Biochemist: The target is a PadR family transcriptional regulator from Bacillota, possibly just one domain of it, and the binder is a nanobody.

Target: MARKNSFFKLDMLLLCIIAKQDCYGYEITKQIKTYSHELIDIKEGTMYPILYKLLDENYISSYEKVIDRKVRVYYHIEEKGKEKLLEMINEFNNAVDGIHNVIKESLGEAYE

Starting design: EVQLVESGGGLVQAGGSLRLSCVASGILSDDDFTAWYRQPPGNERDWVATIYKGIILYADSVKGRFTVSRDNAKNTLYLQMNSLEPEDTATYYCWDKERSIWGQGTLVTVSS

Predicted starting complex, target first:
Amino acid sequence: MARKNSFFKLDMLLLCIIAKQDCYGYEITKQIKTYSHELIDIKEGTMYPILYKLLDENYISSYEKVIDRKVRVYYHIEEKGKEKLLEMINEFNNAVDGIHNVIKESLGEAYE
Amino acid sequence: EVQLVESGGGLVQAGGSLRLSCVASGILSDDDFTAWYRQPPGNERDWVATIYKGIILYADSVKGRFTVSRDNAKNTLYLQMNSLEPEDTATYYCWDKERSIWGQGTLVTVSS
């Protein structure tokens, strides 16, 4: 069971973006907002503590890169992160299915 | 009750190929979370690859050389191993997360 108190499972979403390609913080927030069709708008103050946790757990690593005379911190998904990511997605899907089943059994087709 | 049985292991020269099979006694579908692990002699069991809902992720050491596939009609998970190296020598196991079961393993020995 996920012990996250976040409705959106932000650690999973960050890992999804980073798994697609190495990217830096602003780029990550922008892609999540775009891919969610504006439904998820992560602020940097919320994102960076989660990235630090992912770094500490060795799910990702970071490195600096100079682009257009700016130093940017890029994040890279590590092998531990890849192994864990699909487990996180599976557990999330199971939780969502469970929630839908409770709604359907409780309210039936009147809710739909 | 479901059982997993691996087969296809054996002795192979470096640079060679093997195809491992994992046959489930129960029904497999794309919703099943299944994975390959390997345990080199005298070492811990290492993650190789996972397949879940058509998404496949590979450990860095095997990416580009190994390919996972699943044939749901035959209830079989495959691991195609190409460009084998002595470091790939291990007992290979398949794993089903939902049922919390492991196969008995199949030994792969890669000689130099």

How does the design sit?

Structural biologist: It lies along a target helix, from about E79 to N94. The binder's F33 in CDR1 and T50, Y52, I55 and L57 in CDR2 cover the target's L86 and its neighbors. Framework residues Y37, W47 and D60 meet the helix around E79, K82 and E83, while K97 in CDR3 reaches N90 and E91. Numbering is sequential along each chain, not by an antibody scheme. All the structures and outcomes here are computed, not measured.

Biochemist: Start with L57F+K97G. The binder's L57 rests on the target's K82 and L86. Its K97 lies against E87, hydrogen-bonds to N90 and forms a salt bridge with E91. Would this be a step backward?

Structural biologist: Yes, predicted binding worsens sharply, and no reliable pose emerges. Glycine removes everything the lysine side chain offers, but this step cannot separate the two mutations. The starting design remains the parent sequence, the best so far, on which each step builds.

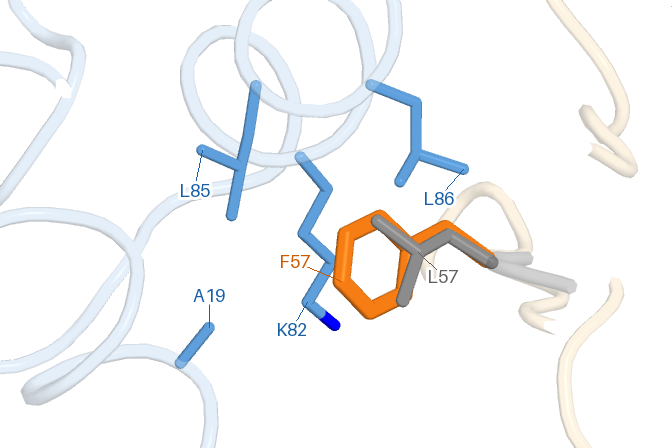
L57F near the target's K82, L85 and L86, with the old side chain gray, the new one orange and target residues blue. These views use one predicted model apiece and draw its polar contacts as dashes; some don't hold up in repeat predictions, and the text doesn't count them.

Biochemist: If we introduced K97S alone, replacing that lysine beside the target's E87, N90 and E91, should we expect improvement?

Structural biologist: No, expect a steep decline, with no dependable placement. Serine is short and uncharged, so it probably can neither cover E87 nor pair with E91.

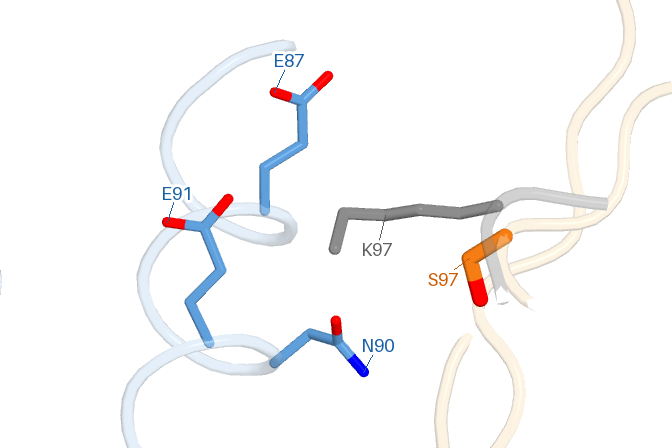
K97S overlaid on the parent's pose, near the target's E87, N90 and E91.

Biochemist: The binder's F33 sits against the target's L86, E87 and N90. Is the F33I variant stronger or weaker than the parent sequence?

Structural biologist: Much weaker, by prediction. Isoleucine touches only N90, and the binder's K97 loses its bonds to N90 and E91. Branching next to the backbone may be the wrong shape here.

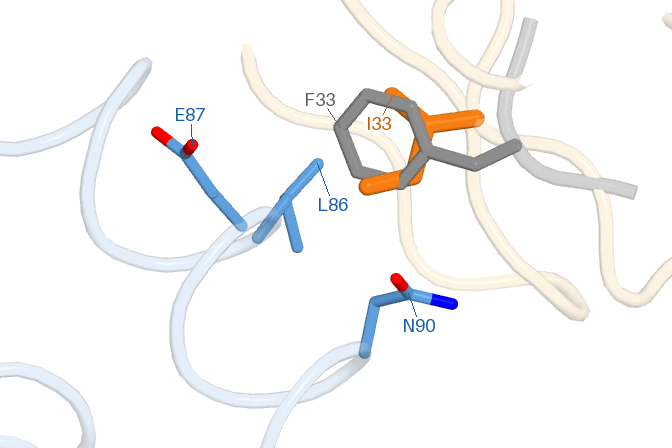
F33I beside the target's L86, E87 and N90.

Biochemist: E98, in CDR3, only grazes the target's N94. Would E98L set the binder back?

Structural biologist: Yes, modelled binding worsens. Leucine finds no lasting contact, although the binder's Y52 gains a hydrogen bond to the target's N90. This polar edge may suit a greasy side chain poorly.

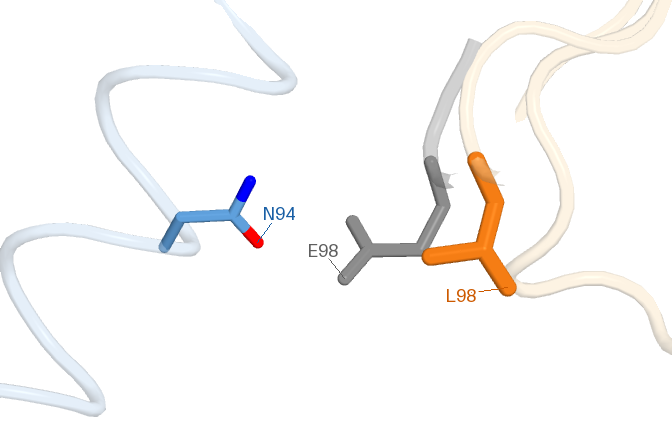
E98L near the target's N94.

Biochemist: Take I55V+K97D. I55 touches the target's L86, and K97 engages E87, N90 and E91. Should we expect improvement?

Structural biologist: No, expect a large decline, with the pose left uncertain. Aspartate would put negative charge beside the target's glutamates, a plausible cause, though the shorter valine may contribute.

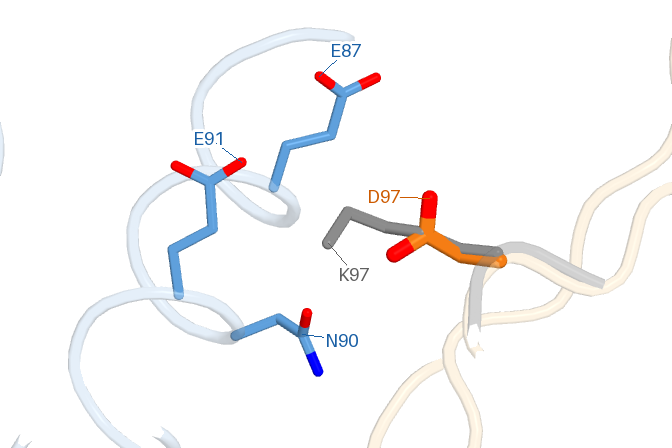
K97D overlaid on the parent's pose, near the target's E87, N90 and E91.

Biochemist: What about L57F alone, replacing the leucine on the target's K82 and L86? Stronger or weaker?

Structural biologist: Stronger, in the prediction. The ring keeps those contacts and adds the target's L85, probably covering more hydrophobic surface. This also points to K97G as the trouble in the first step. L57F joins the parent sequence.

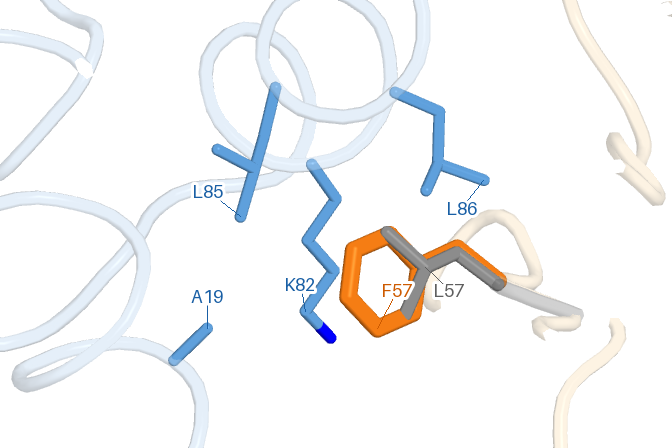
L57F beside the target's A19, K82, L85 and L86.

Biochemist: F57 now lies on the target's K82, L85 and L86, while the binder's Y58 just brushes K82. Would F57D+Y58F be a step backward?

Structural biologist: Yes, predicted binding falls a long way, and no convincing pose remains. Pressing a charge against leucines is likely costly, even with K82 nearby, but the effect of Y58F is not isolated.

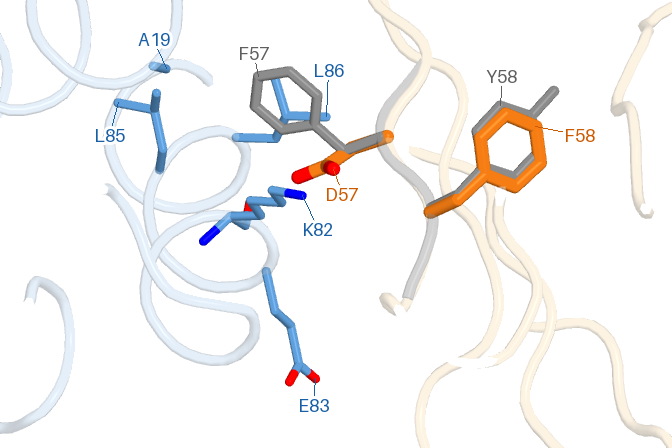
F57D+Y58F overlaid on the parent's pose, near the target's K82, L85 and L86.

Biochemist: If we introduced F57M at that same patch of K82, L85 and L86, should the binder improve?

Structural biologist: No, expect no meaningful change. Methionine keeps the target's K82 and L86 and gives up L85, so a flexible hydrophobic chain seems to serve without that contact. F57 stays.

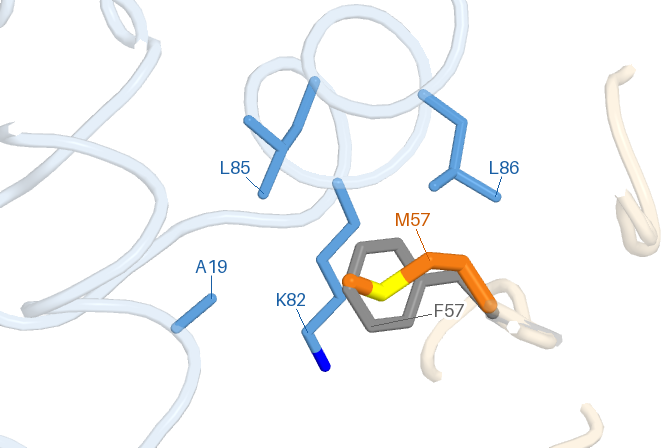
F57M beside the target's K82, L85 and L86.

Biochemist: Is I55M, replacing the isoleucine on the target's L86, stronger or weaker?

Structural biologist: Neither, it is predicted to be about on par. Methionine reaches the target's I89 as well as L86, but the extra contact brings no evident benefit, and I55 is retained.

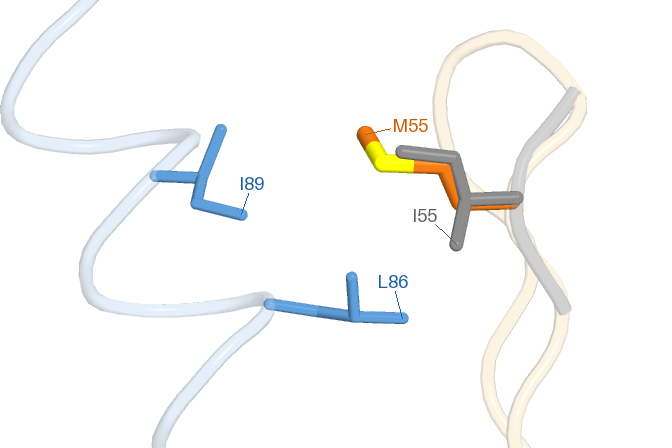
I55M beside the target's L86 and I89.

Biochemist: Y52 leans on the target's I89 and N90 and hydrogen-bonds to N93, and F57 covers K82, L85 and L86. Would Y52L+F57W be a step backward?

Structural biologist: Yes, computed binding is far worse, with no trustworthy pose. Leucine cannot make tyrosine's hydrogen bond, and tryptophan may be too bulky. Either or both could be responsible.

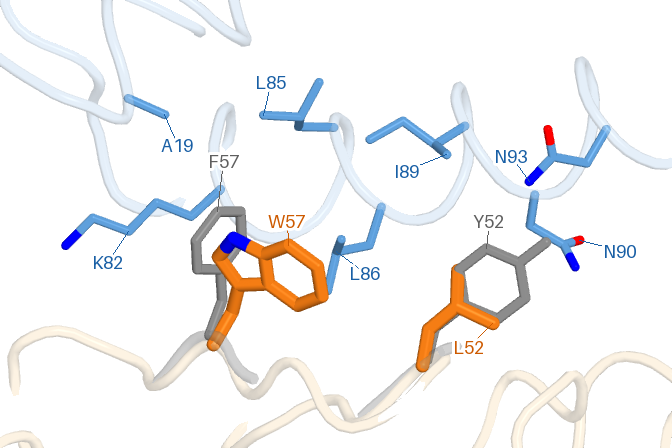
Y52L+F57W overlaid on the parent's pose, near the target's K82, L85, L86, I89, N90 and N93.

Biochemist: In the current parent sequence, E98 hydrogen-bonds to the target's N90. Should we expect E98N to help?

Structural biologist: No, expect about the same binding. Asparagine makes that bond too, which suggests the negative charge is dispensable. The parent sequence is unchanged.

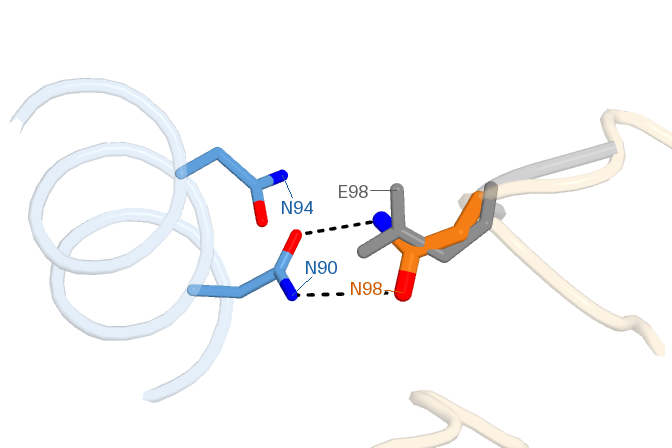
E98N near the target's N90 and N94.

Biochemist: And E98T, at that same contact with N90? Stronger or weaker?

Structural biologist: Neither, the prediction is roughly level, and E98 stays. Threonine has no persistent contact with the target, so the bond seems to matter little. Given the earlier leucine result, being polar may count for more.

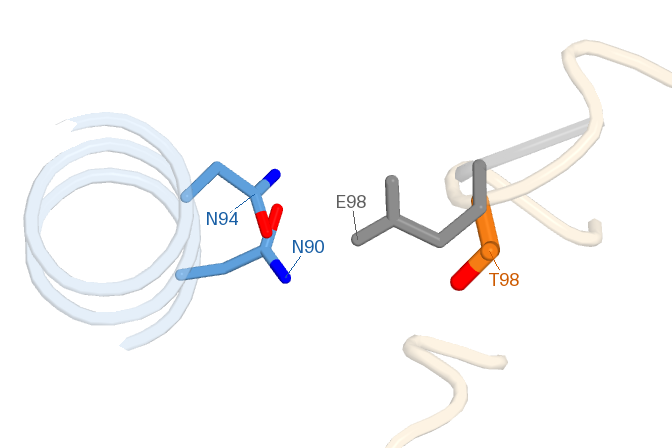
E98T near the target's N90 and N94.

Biochemist: Would Y52N, replacing the tyrosine against the target's I89, N90 and N93, set us back?

Structural biologist: Yes, predicted binding drops heavily, and the binder has no settled placement. Asparagine can hydrogen-bond, but it probably lacks the reach for N93 and the broad face to cover I89.

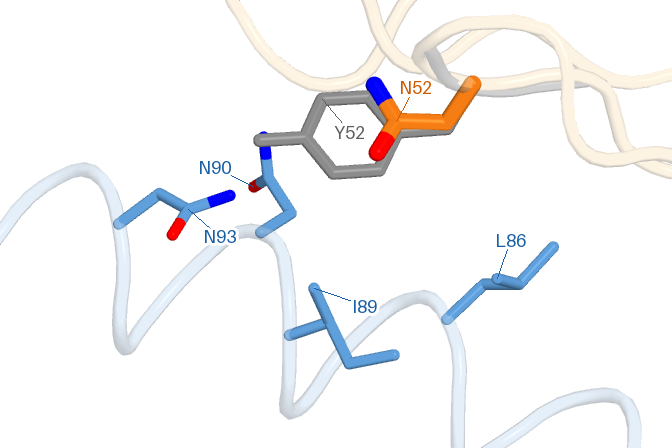
Y52N overlaid on the parent's pose, near the target's I89, N90 and N93.

Biochemist: Consider F33L+E98N. F33 contacts the target's L86, E87 and N90, and E98 bonds to N90. Should we expect improvement?

Structural biologist: Yes, improvement is expected, and both mutations enter the parent sequence. The new residues keep those contacts, while the binder's Y52 now packs against the target's L86, W95 against E87, and K97 against E91. E98N alone was neutral, which points to F33L, though it may need its partner. Leucine is smaller than phenylalanine and branches farther out than isoleucine, perhaps letting its neighbors settle closer.

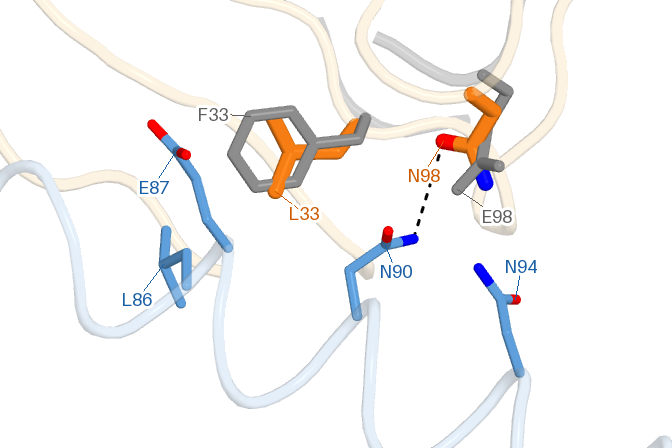
F33L+E98N beside the target's L86, E87, N90 and N94.

Biochemist: D31, in CDR1, hardly reaches the target's N90. Is D31F stronger or weaker?

Structural biologist: Far weaker, as modelled. The ring makes no stable contact. The binder's D60 gains packing against the target's E79, but W95 leaves E87, and K97 loses its N90 hydrogen bond and its packing against E91. The contacts do not explain why so peripheral a mutation disturbs CDR3.

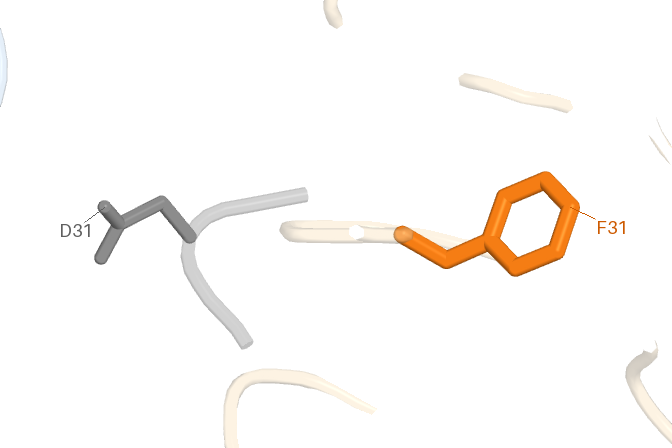
D31F, with the parent overlaid on the variant's pose and no target residue near enough to draw.

Biochemist: Y58 skims the target's K82, and N98 hydrogen-bonds to N90. Would Y58R+N98F be a step backward?

Structural biologist: Yes, a large one in the prediction, with no credible pose. Arginine might repel K82, and phenylalanine puts a hydrophobic group where leucine also fared poorly. Their effects cannot be separated.

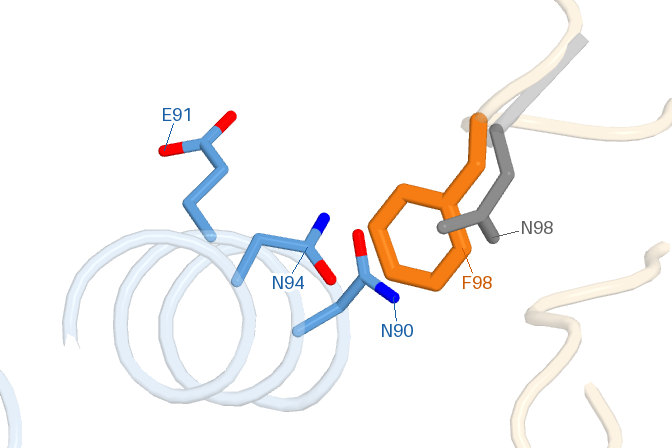
N98F overlaid on the parent's pose, near the target's N90, E91 and N94.

Biochemist: L33 rests on the target's L86, E87 and N90, and W95, in CDR3, on E87. If we introduced L33T+W95K, should the binder improve?

Structural biologist: No, expect a decline. Threonine trades that packing for a hydrogen bond to N90, and K95 finds no steady partner. The binder's K97 gives up its N90 bond and its packing, forming a salt bridge with the target's E87 and a hydrogen bond to the backbone of E83. These polar contacts apparently do not repay the lost packing, whichever mutation is responsible.

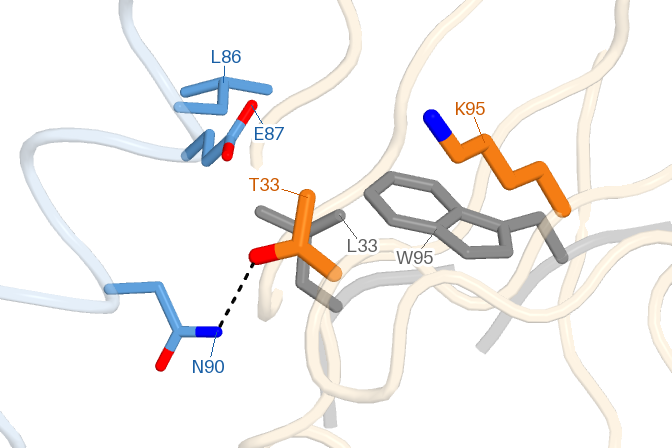
L33T+W95K beside the target's L86, E87 and N90.

Biochemist: With L33 and N98 in place, F57 still covers the target's K82, L85 and L86. Is F57M stronger or weaker here?

Structural biologist: Neither, it is again predicted to be on par. Methionine holds K82 and L86 without L85, supporting the idea that this site accepts more than one hydrophobic shape. F57 is kept.

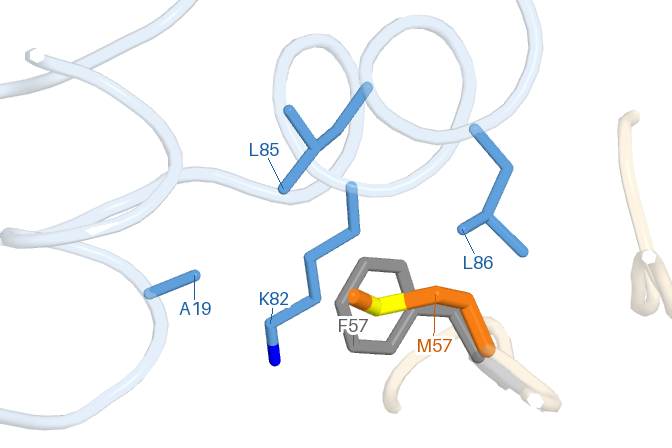
F57M near the target's A19, K82, L85 and L86.

Biochemist: Now L33Y+W95D, replacing the leucine on the target's L86, E87 and N90 and the tryptophan on E87. Would that be a step backward?

Structural biologist: Yes, predicted binding worsens greatly. Tyrosine keeps leucine's contacts, but D95 makes no lasting ones, and the binder's K97 loses its N90 bond and its hold on E91. An aspartate near the target's acidic face is a likely liability, although the larger tyrosine could also displace its neighbors.

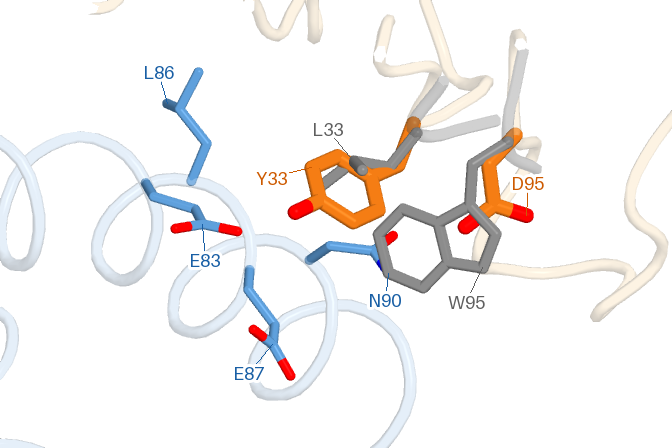
L33Y+W95D beside the target's E83, L86, E87 and N90.

Biochemist: Which design comes out best overall?

Structural biologist: The one carrying F33L+L57F+E98N. It is predicted to bind far better than the start, and its interface is modelled with confidence.

Final design: EVQLVESGGGLVQAGGSLRLSCVASGILSDDDLTAWYRQPPGNERDWVATIYKGIIFYADSVKGRFTVSRDNAKNTLYLQMNSLEPEDTATYYCWDKNRSIWGQGTLVTVSS

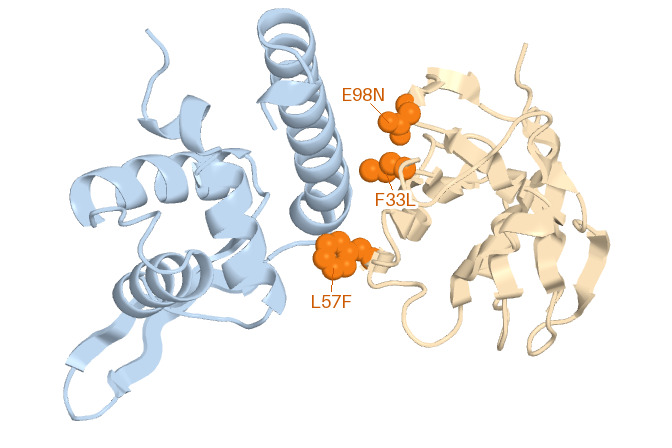
The final complex, with the target pale blue, the binder pale orange and the side chains that differ from the start as orange spheres.

Biochemist: So what does this target want from a binder?

Structural biologist: The predictions favor hydrophobic cover around the target's L86, flanked by polar contacts. On the binder, that means leucine at 33, phenylalanine or methionine at 57, and isoleucine or methionine at 55. They favor tyrosine at 52, whose ring lies on the helix while it bonds to the target's N93, and lysine at 97, long and positive enough to span E87, N90 and E91. Binder position 98 accepts glutamate, asparagine or threonine. The binder's Y37, W47, T50, A59 and D60 also carry contacts, but no step tests them.

The predictions argue against shortening K97 or Y52, putting isoleucine at 33 or a hydrophobic residue at 98, and swapping D31 for phenylalanine, however peripheral it looks. Aspartate at 57 and a charge in place of W95 also look unfavorable, though that evidence comes only from paired mutations.